# Fitting an antibody Fv to a bacterial SMI1/KNR4 family protein

The surface covered by the binder centred on a helix of a bacterial SMI1/KNR4 family protein, where hydrophobic and basic side chains lay side by side, and extended onto nearby strands and loops. All structures and binding changes described here were computed from predicted interfaces, and none was measured.

Target sequence: MPKFDLYPPELLPDGFRYPPELIDIAASGEYVPVGQWWFIDANSKAGRLAYSMRGHDGRNLIPFAKVDDGRGDVACFDGSDRSGDPVVLMLVLDESGRSYSYRNFQEWMKAEAVNS

Starting Fv: VH: QVQLVESGGGVVRPGRSLRLSCAASGFTFSSYSMNWVRQAPGKGLEWVAYISSSGSSKYYRDSVKGRFTISRDDSKNTLYLQMNSLRTEDTAVYYCARSQQLEDSDGIKVPVIGVWGLGTTVTVSS VL: DIVMTQSPLSLSVTPGEPASISCRSSQSSASEFLGIFVDWYLQKPGHSPQLLIYLDDDRASGVPDRFSGSGSGTEYTLKISRVEAEDVGVYYCMQSLFFPKTFGQGTKLEIK

Backbone model:
Amino acid sequence: MPKFDLYPPELLPDGFRYPPELIDIAASGEYVPVGQWWFIDANSKAGRLAYSMRGHDGRNLIPFAKVDDGRGDVACFDGSDRSGDPVVLMLVLDESGRSYSYRNFQEWMKAEAVNS
Amino acid sequence: QVQLVESGGGVVRPGRSLRLSCAASGFTFSSYSMNWVRQAPGKGLEWVAYISSSGSSKYYRDSVKGRFTISRDDSKNTLYLQMNSLRTEDTAVYYCARSQQLEDSDGIKVPVIGVWGLGTTVTVSS
Amino acid sequence: DIVMTQSPLSLSVTPGEPASISCRSSQSSASEFLGIFVDWYLQKPGHSPQLLIYLDDDRASGVPDRFSGSGSGTEYTLKISRVEAEDVGVYYCMQSLFFPKTFGQGTKLEIK
């Protein structure tokens, strides 16, 4: 996976900071596998669509990855989390009613890396 | 079969209130975001209000903010629009509209207004 | 608010001939960076609106392939390759990426 862009500060909630680990991954240009998840390029159609869901969902979500394992979920940070180590919340776009979250980015990476 | 049926329209004087209802059937109502869209006689479509599937996120067009309230009762499969302080410019057919989760070519599902009710007519005149 | 401006506002077409409807958006700082997505609706005489095209260029279920959408930035187009009598009605574009959601003013399509 080549380099991908994160959303610029102009589009981020006040006080929100991306985890440093994600910033490093985005800038490196090296592929970092996380199961069947793909990091979202903010400059792509997928990035623009995922961002629009912030308004429709209402939870102040900041999308960063999409899974291709049949779930179709979008992993997001809680944009209201100002710690620099934000909670990961799932945007579940099907009718399943699934709801799940991870304490932070590292816990998401660890848990989802073993899913296949 | 997916159905949306609006009711509660009528003729009222300016300054009065009406409550519109939209009865939903044929789908899991609680899973979908909903909209109200109106159309004044001989005019185009005008989006009025939105409510998310959870009910936690609501948006309104500027001309109705503070006067109209969108709400939902998932136990009754019903969408509501409470319209207070009605004005003559609120005269329109009001449509209940459901978002569909539609997939773009990159596999992202987004809510697109895809199911419309039959409409209910609101006339505000002195 | 993002203003959607349709042209033409009225269109008279000979059956079997193509038709084209344009929709132009205003911009905000956010829409300049993110772009918009445009959905297209047809309201047939005496009926509720129906979705034709979503997310610029995807056809809704059951919509004939003579309908196509295109565009980017501020300019979007709905094309009908061969107009049929059942295509009569008023066509609306709508942007839904930003609240408030906004429609164009409509384009009435008639058969010559």

Binder residues carry H: or L: for the heavy or light chain, and target residues have no prefix. Numbering is sequential along each chain rather than following an antibody scheme.

At the start, H:Ile108, H:Val110, L:Phe37 and L:Leu55 gathered around Leu49. L:Leu34 lay against Arg48 and Tyr51, L:Phe99 rested on His56, and H:Tyr32 hydrogen-bonded to Glu95. Each mutant was made from, and compared with, the best design so far, called the template.

## 1. H:Y32D + H:S52V

The predicted outcome of H:Y32D + H:S52V was a loss of binding. H:Tyr32 had offered Glu95 a ring and a hydrogen bond, while H:Ser52 had only grazed His56 and Asp57. The mutant could not be placed reliably, but a short, negative aspartate was plausibly a poor partner for Glu95.

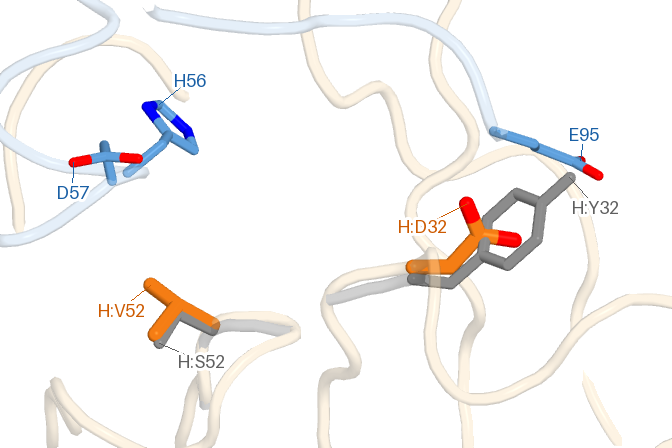
H:S52V + H:Y32D laid onto the template's pose near His56, Asp57 and Glu95, with old side chains gray, new ones orange and target residues blue. These views use one predicted model apiece and draw its polar contacts as dashes; the text counts only contacts that most of the models share.

## 2. H:S56Y + L:G35Q + L:F99Y

In predicted binding, H:S56Y + L:G35Q + L:F99Y underperformed the template. H:Ser56 had brushed Asp57, L:Gly35 had brushed Arg48, and L:Phe99 had leaned on His56. Every substitution added bulk, but without a dependable model of the complex the cause remained open.

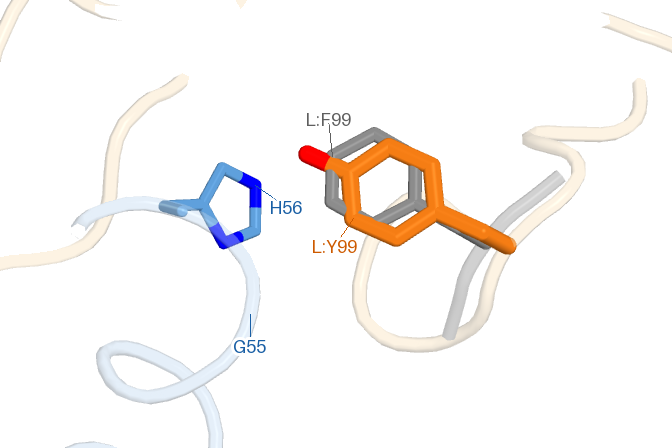
L:F99Y laid onto the template's pose, beside Gly55 and His56.

## 3. L:F33G + L:S96G

The L:F33G + L:S96G form was predicted to grip the target more tightly, and became the template. Removing the L:Phe33 ring gave up contact with Pro8 and Leu11, leaving a glycine just within reach of Arg48. L:Gly96 skimmed His56 as the serine had, while neighbouring L:Leu97 gained a backbone hydrogen bond to it. The flexible glycines may have let the light-chain loops settle more favorably.

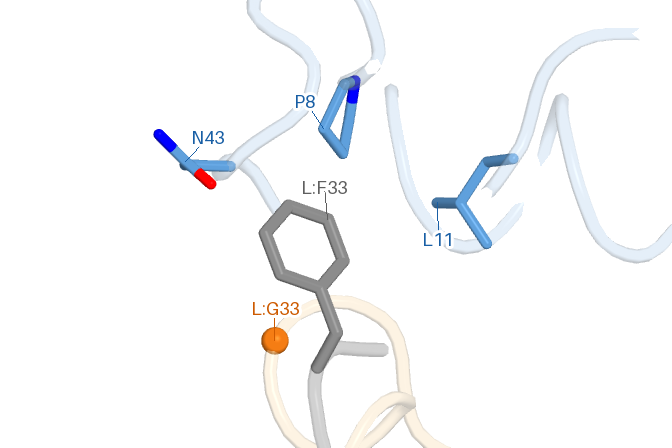
L:F33G with Pro8, Leu11 and Asn43.

## 4. H:D104N + H:I108V + L:L97F

The computed effect of H:D104N + H:I108V + L:L97F on binding was strongly negative. H:Asp104 had contacted Lys45 and Leu49, H:Ile108 had nestled among Ala46, Leu49 and Lys66, and L:Leu97 had met Ser52 and His56. No trustworthy pose emerged. Valine, one carbon smaller, may have underfilled the space by Leu49, although its effect was not isolated.

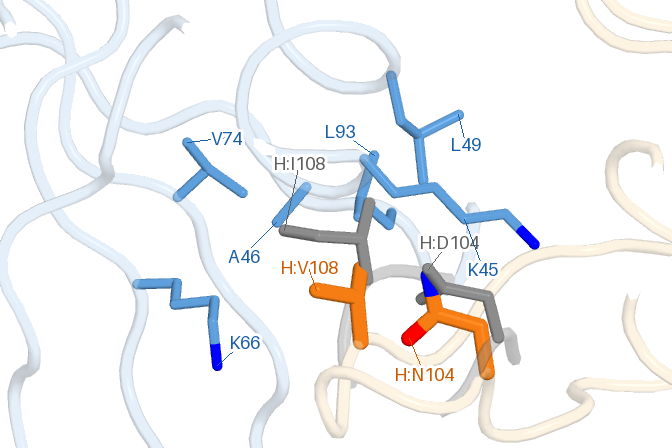
H:I108V + H:D104N with Lys45, Ala46, Leu49 and Lys66.

## 5. H:K109F + L:G35K

H:K109F + L:G35K was predicted to weaken binding greatly. H:Lys109 had made glancing contact with Leu93 and Asp94, as had L:Gly35 with Arg48. The new contacts were uncertain, but repulsion between L:Lys35 and the similarly charged Arg48 was one possible cause.

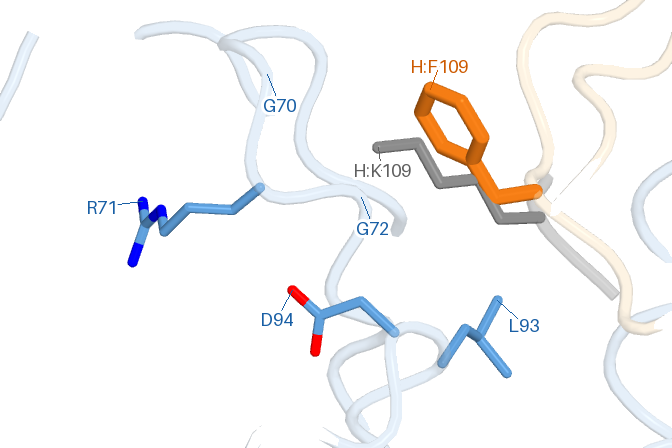
H:K109F with Gly70, Arg71, Gly72, Leu93 and Asp94.

## 6. H:D104T + L:L34R + L:F99Y

The modelled outcome of H:D104T + L:L34R + L:F99Y was a large loss of binding. L:Leu34 had sat among Tyr7, Leu11, Arg48 and Tyr51, a partly hydrophobic, partly positive setting that seemed ill suited to arginine. The other substitutions altered residues touching Lys45, Leu49 and His56, and the mutant's placement was too uncertain to separate their effects.

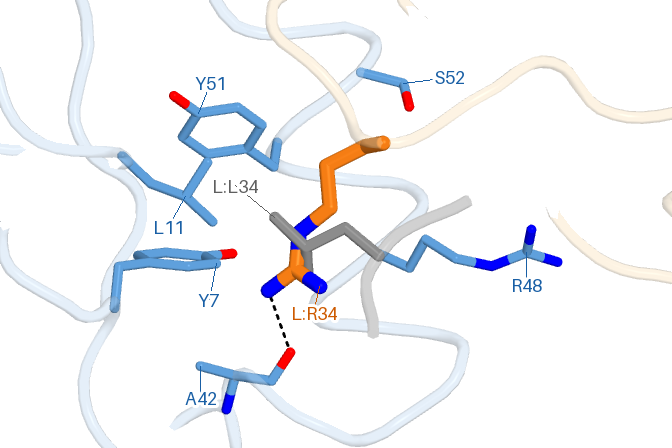
L:L34R with Tyr7, Leu11, Arg48 and Tyr51.

## 7. H:S57K + H:Q101M + L:G35E

In computed binding, H:S57K + H:Q101M + L:G35E outperformed the template, and it was carried forward. Where glycine had scarcely reached Arg48, L:Glu35 formed a salt bridge, and its backbone hydrogen-bonded to Ser52. H:Met101 traded glutamine's hydrogen bonds to Glu95 and the Leu93 backbone for packing against Leu93 and Asp94. H:Lys57 turned a faint contact with His56 into a hydrogen bond to its backbone.

Together, these gains apparently outweighed the loss of the H:Tyr59 hydrogen bond to Gly55 and of L:Leu34 packing against Leu11 and Arg48.

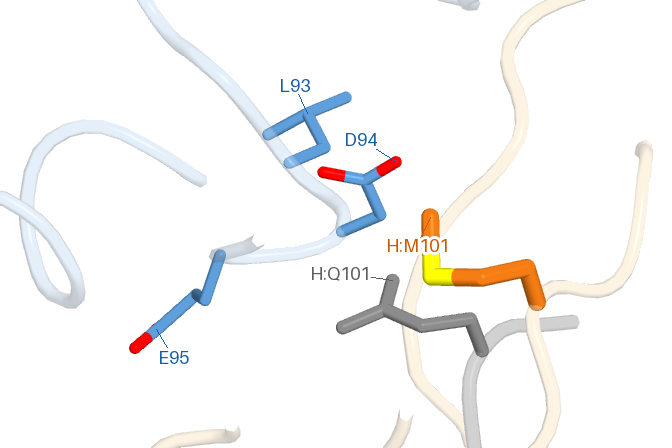
H:Q101M with Leu93, Asp94 and Glu95.

## 8. H:M101H + L:G33W + L:F99S

The H:M101H + L:G33W + L:F99S form was predicted to grip less tightly. H:His101 stayed against Asp94 but exchanged methionine's packing with Leu93 for a hydrogen bond to that residue's backbone. L:Trp33 reached Tyr51, whereas L:Ser99 let go of His56. The lost packing may have counted for more than the new contacts.

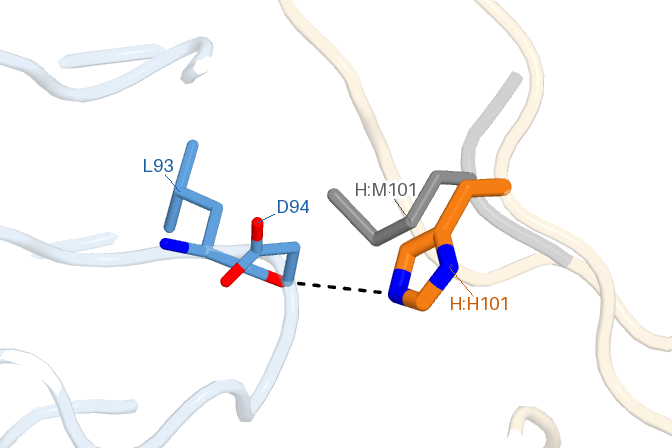
H:M101H with Leu93 and Asp94.

## 9. H:D106W + H:K109N + L:L55Y

The predicted effect of H:D106W + H:K109N + L:L55Y on binding was negative. H:Asp106 had hydrogen-bonded to the Ala46 backbone and, through its own backbone, to Lys66, but tryptophan merely grazed Ala46. Aspartate suits the exposed backbone amides at the start of a helix, so its removal was a plausible cause.

H:Asn109 remained peripheral, and L:Tyr55 kept leucine's contacts with Lys45 and Leu49. Elsewhere, L:Phe98 reached Gly55 while H:Val110 slipped off Met53.

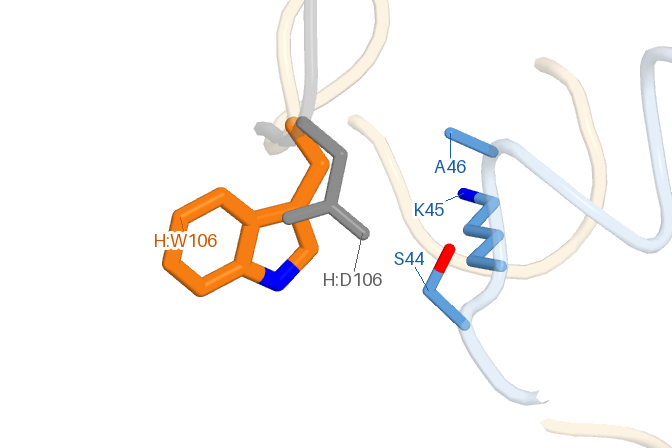
H:D106W with Ser44, Lys45 and Ala46.

## 10. H:S52H + H:G107D + L:F99V

H:S52H + H:G107D + L:F99V was predicted to weaken binding. H:His52 and H:Asp107 only skirted Glu95 and Lys66, respectively, like their predecessors. The clearest difference was that L:Val99 lost hold of His56, suggesting that valine, like serine, was too short to replace phenylalanine.

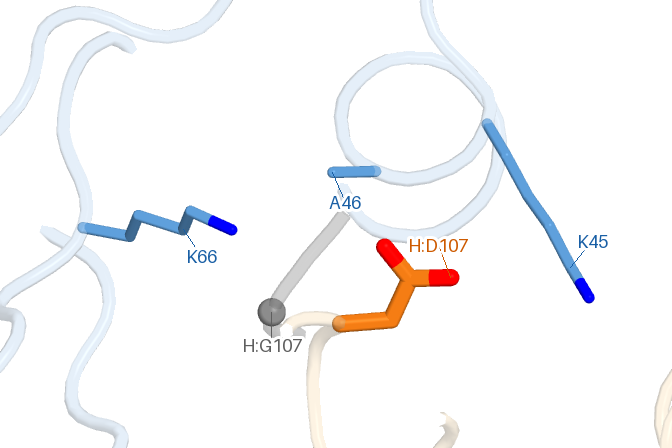
H:G107D with Lys45, Ala46 and Lys66.

## 11. H:P111I + L:L55M

The computed outcome of H:P111I + L:L55M was a loss of binding. L:Met55 preserved the contacts with Lys45 and Leu49. H:Pro111 had lightly touched Met53 and Leu93, whereas isoleucine lay against Glu95. Meanwhile, H:Met101 lost its packing with Leu93, as did H:Val110 with Met53. The rigid proline may have helped hold CDR-H3 in shape.

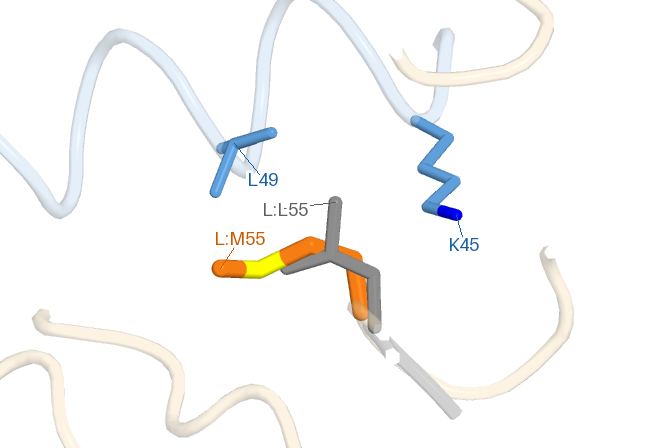
L:L55M with Lys45 and Leu49.

## 12. L:S31D + L:L55V + L:G96M

In predicted binding, L:S31D + L:L55V + L:G96M roughly matched the template, and it was not adopted. L:Asp31 stayed clear of the target, L:Met96 still only skimmed His56, and L:Val55 added packing against Lys45. Gains elsewhere, including a salt bridge from H:Asp104 to Lys45, may have been offset as H:Val110 left Met53 and L:Leu97 lost its hydrogen bond to His56.

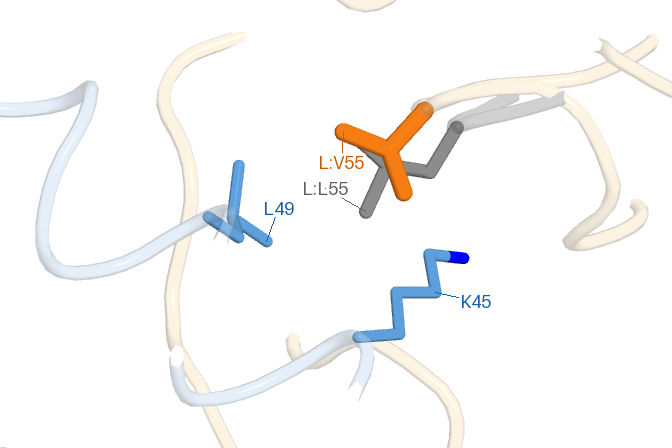
L:L55V with Lys45 and Leu49.

## 13. H:I108L + H:K109Y

The H:I108L + H:K109Y form was modelled as gripping more tightly, and became the template. H:Leu108 retained Ala46, Leu49 and Lys66 and also reached Ala50 and Leu93, so moving the branch point outward seemed to improve the hydrophobic fit. H:Tyr109 settled against Gly70, which lysine had hardly touched. Glycine leaves its backbone accessible to a flat ring, so either substitution could have contributed. The new arrangement also brought H:Glu103 close to the like-charged Asp68.

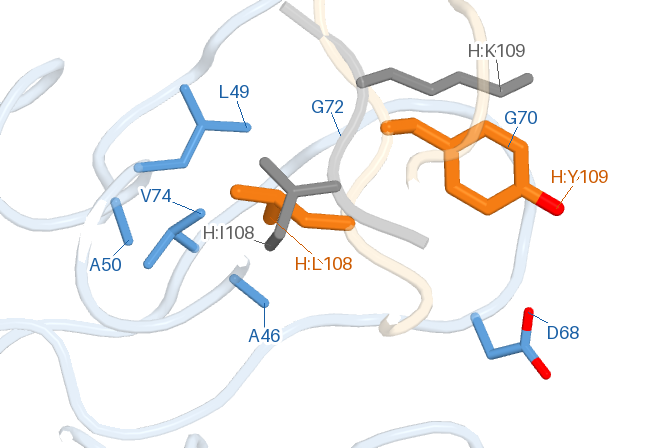
H:I108L + H:K109Y with Ala46, Leu49, Ala50, Asp68 and Gly70.

## 14. H:Y50P + H:Y109D + L:D57F

The modelled effect of H:Y50P + H:Y109D + L:D57F on binding was strongly negative. H:Pro50 lost tyrosine's hydrogen bond to Glu95, and L:Phe57 lost aspartate's salt bridge to Lys45. H:Asp109 met Gly72 instead of Gly70 and placed another negative charge near Asp68. Each change was plausibly harmful, and new hydrogen bonds from the heavy chain to Glu95 and Ser96 did not compensate.

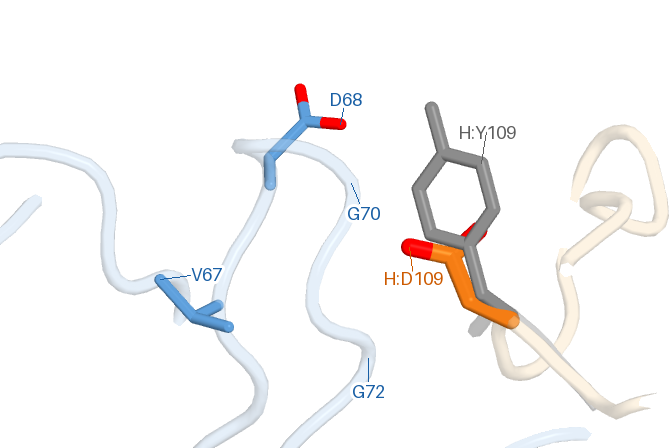
H:Y109D with Val67, Asp68, Gly70 and Gly72.

## 15. H:D104I + L:F37M + L:L97F

H:D104I + L:F37M + L:L97F was predicted to leave binding about unchanged, so the template was retained. H:Ile104 pressed closer to Lys45 and Ala46, and L:Phe97 added Ser52 to leucine's contacts. However, L:Met37 gave up Arg48 and H:Leu108 lost Ala50, so the changes appeared to cancel. L:L97F, also present in mutant 4, was therefore tolerable in this setting.

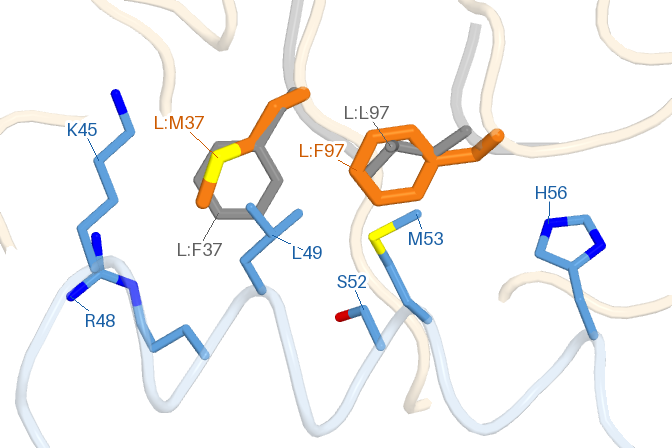
L:L97F + L:F37M with Lys45, Arg48, Leu49, Ser52, Met53 and His56.

## 16. H:E103K

The predicted outcome of H:E103K was a gain in binding, and the substitution was kept. Reversing the charge replaced a repulsive pairing with a salt bridge to Asp68, and H:Tyr109 also came to rest against that aspartate. These gains apparently outweighed the loss of H:Val110 packing with Leu49 and of some light-chain contacts with Ser52. Because it was made alone, this substitution could be credited with the improvement.

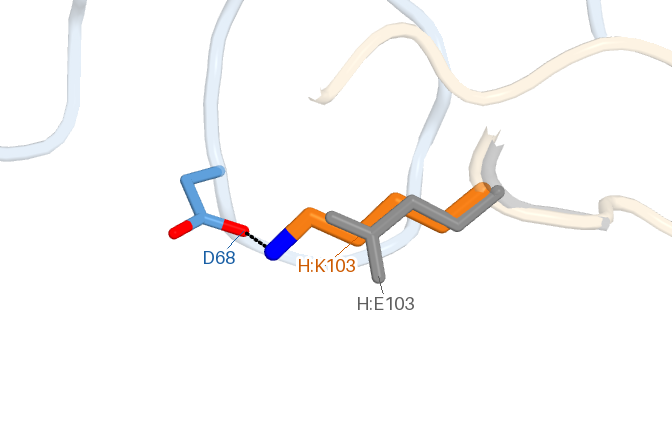
H:E103K with Asp68.

## The resulting design

Mutant 16 was the best design overall, with predicted binding far better than at the start and a confidently modelled interface. It carried H:S57K + H:Q101M + H:E103K + H:I108L + H:K109Y + L:F33G + L:G35E + L:S96G.

Final Fv: VH: QVQLVESGGGVVRPGRSLRLSCAASGFTFSSYSMNWVRQAPGKGLEWVAYISSSGSKKYYRDSVKGRFTISRDDSKNTLYLQMNSLRTEDTAVYYCARSQMLKDSDGLYVPVIGVWGLGTTVTVSS VL: DIVMTQSPLSLSVTPGEPASISCRSSQSSASEGLEIFVDWYLQKPGHSPQLLIYLDDDRASGVPDRFSGSGSGTEYTLKISRVEAEDVGVYYCMQGLFFPKTFGQGTKLEIK

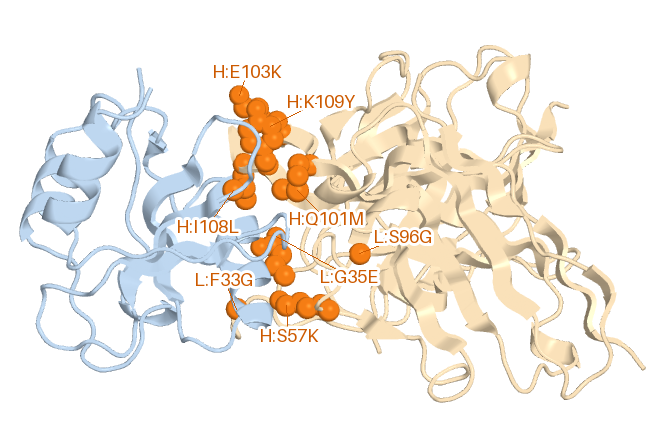
The final complex, with the target pale blue, the binder pale orange and side chains that differ from the start as orange spheres.

## What the target wants from a binder

The predictions favored a hydrophobic centre over Leu49, Met53 and Leu93. It was supplied by aliphatic H:Met101, H:Leu108, H:Val110, H:Pro111, L:Leu55 and L:Leu97, together with aromatic L:Phe37.

Around that centre they favored complementary charges: acidic L:Glu35 for Arg48, acidic L:Asp57 and L:Asp58 for Lys45, and basic H:Lys103 for Asp68. Hydrogen bonds came from compact H:Asp106 at the start of the helix, H:Tyr50 at Glu95 and H:Tyr109 at Asp68. Flexible L:Gly33 and L:Gly96 were favored as a pair.

The predictions disfavored mutants that put positive charge beside Arg48 or negative charge beside Asp68, or that replaced L:Leu34, H:Asp106 or H:Pro111. Every mutant lacking L:Phe99 also fared worse, although L:Phe98 was the ring against His56 in the final model. Apart from H:E103K, these preferences were inferred from grouped substitutions and modelled contacts, so they are firmer as a pattern than at any single position.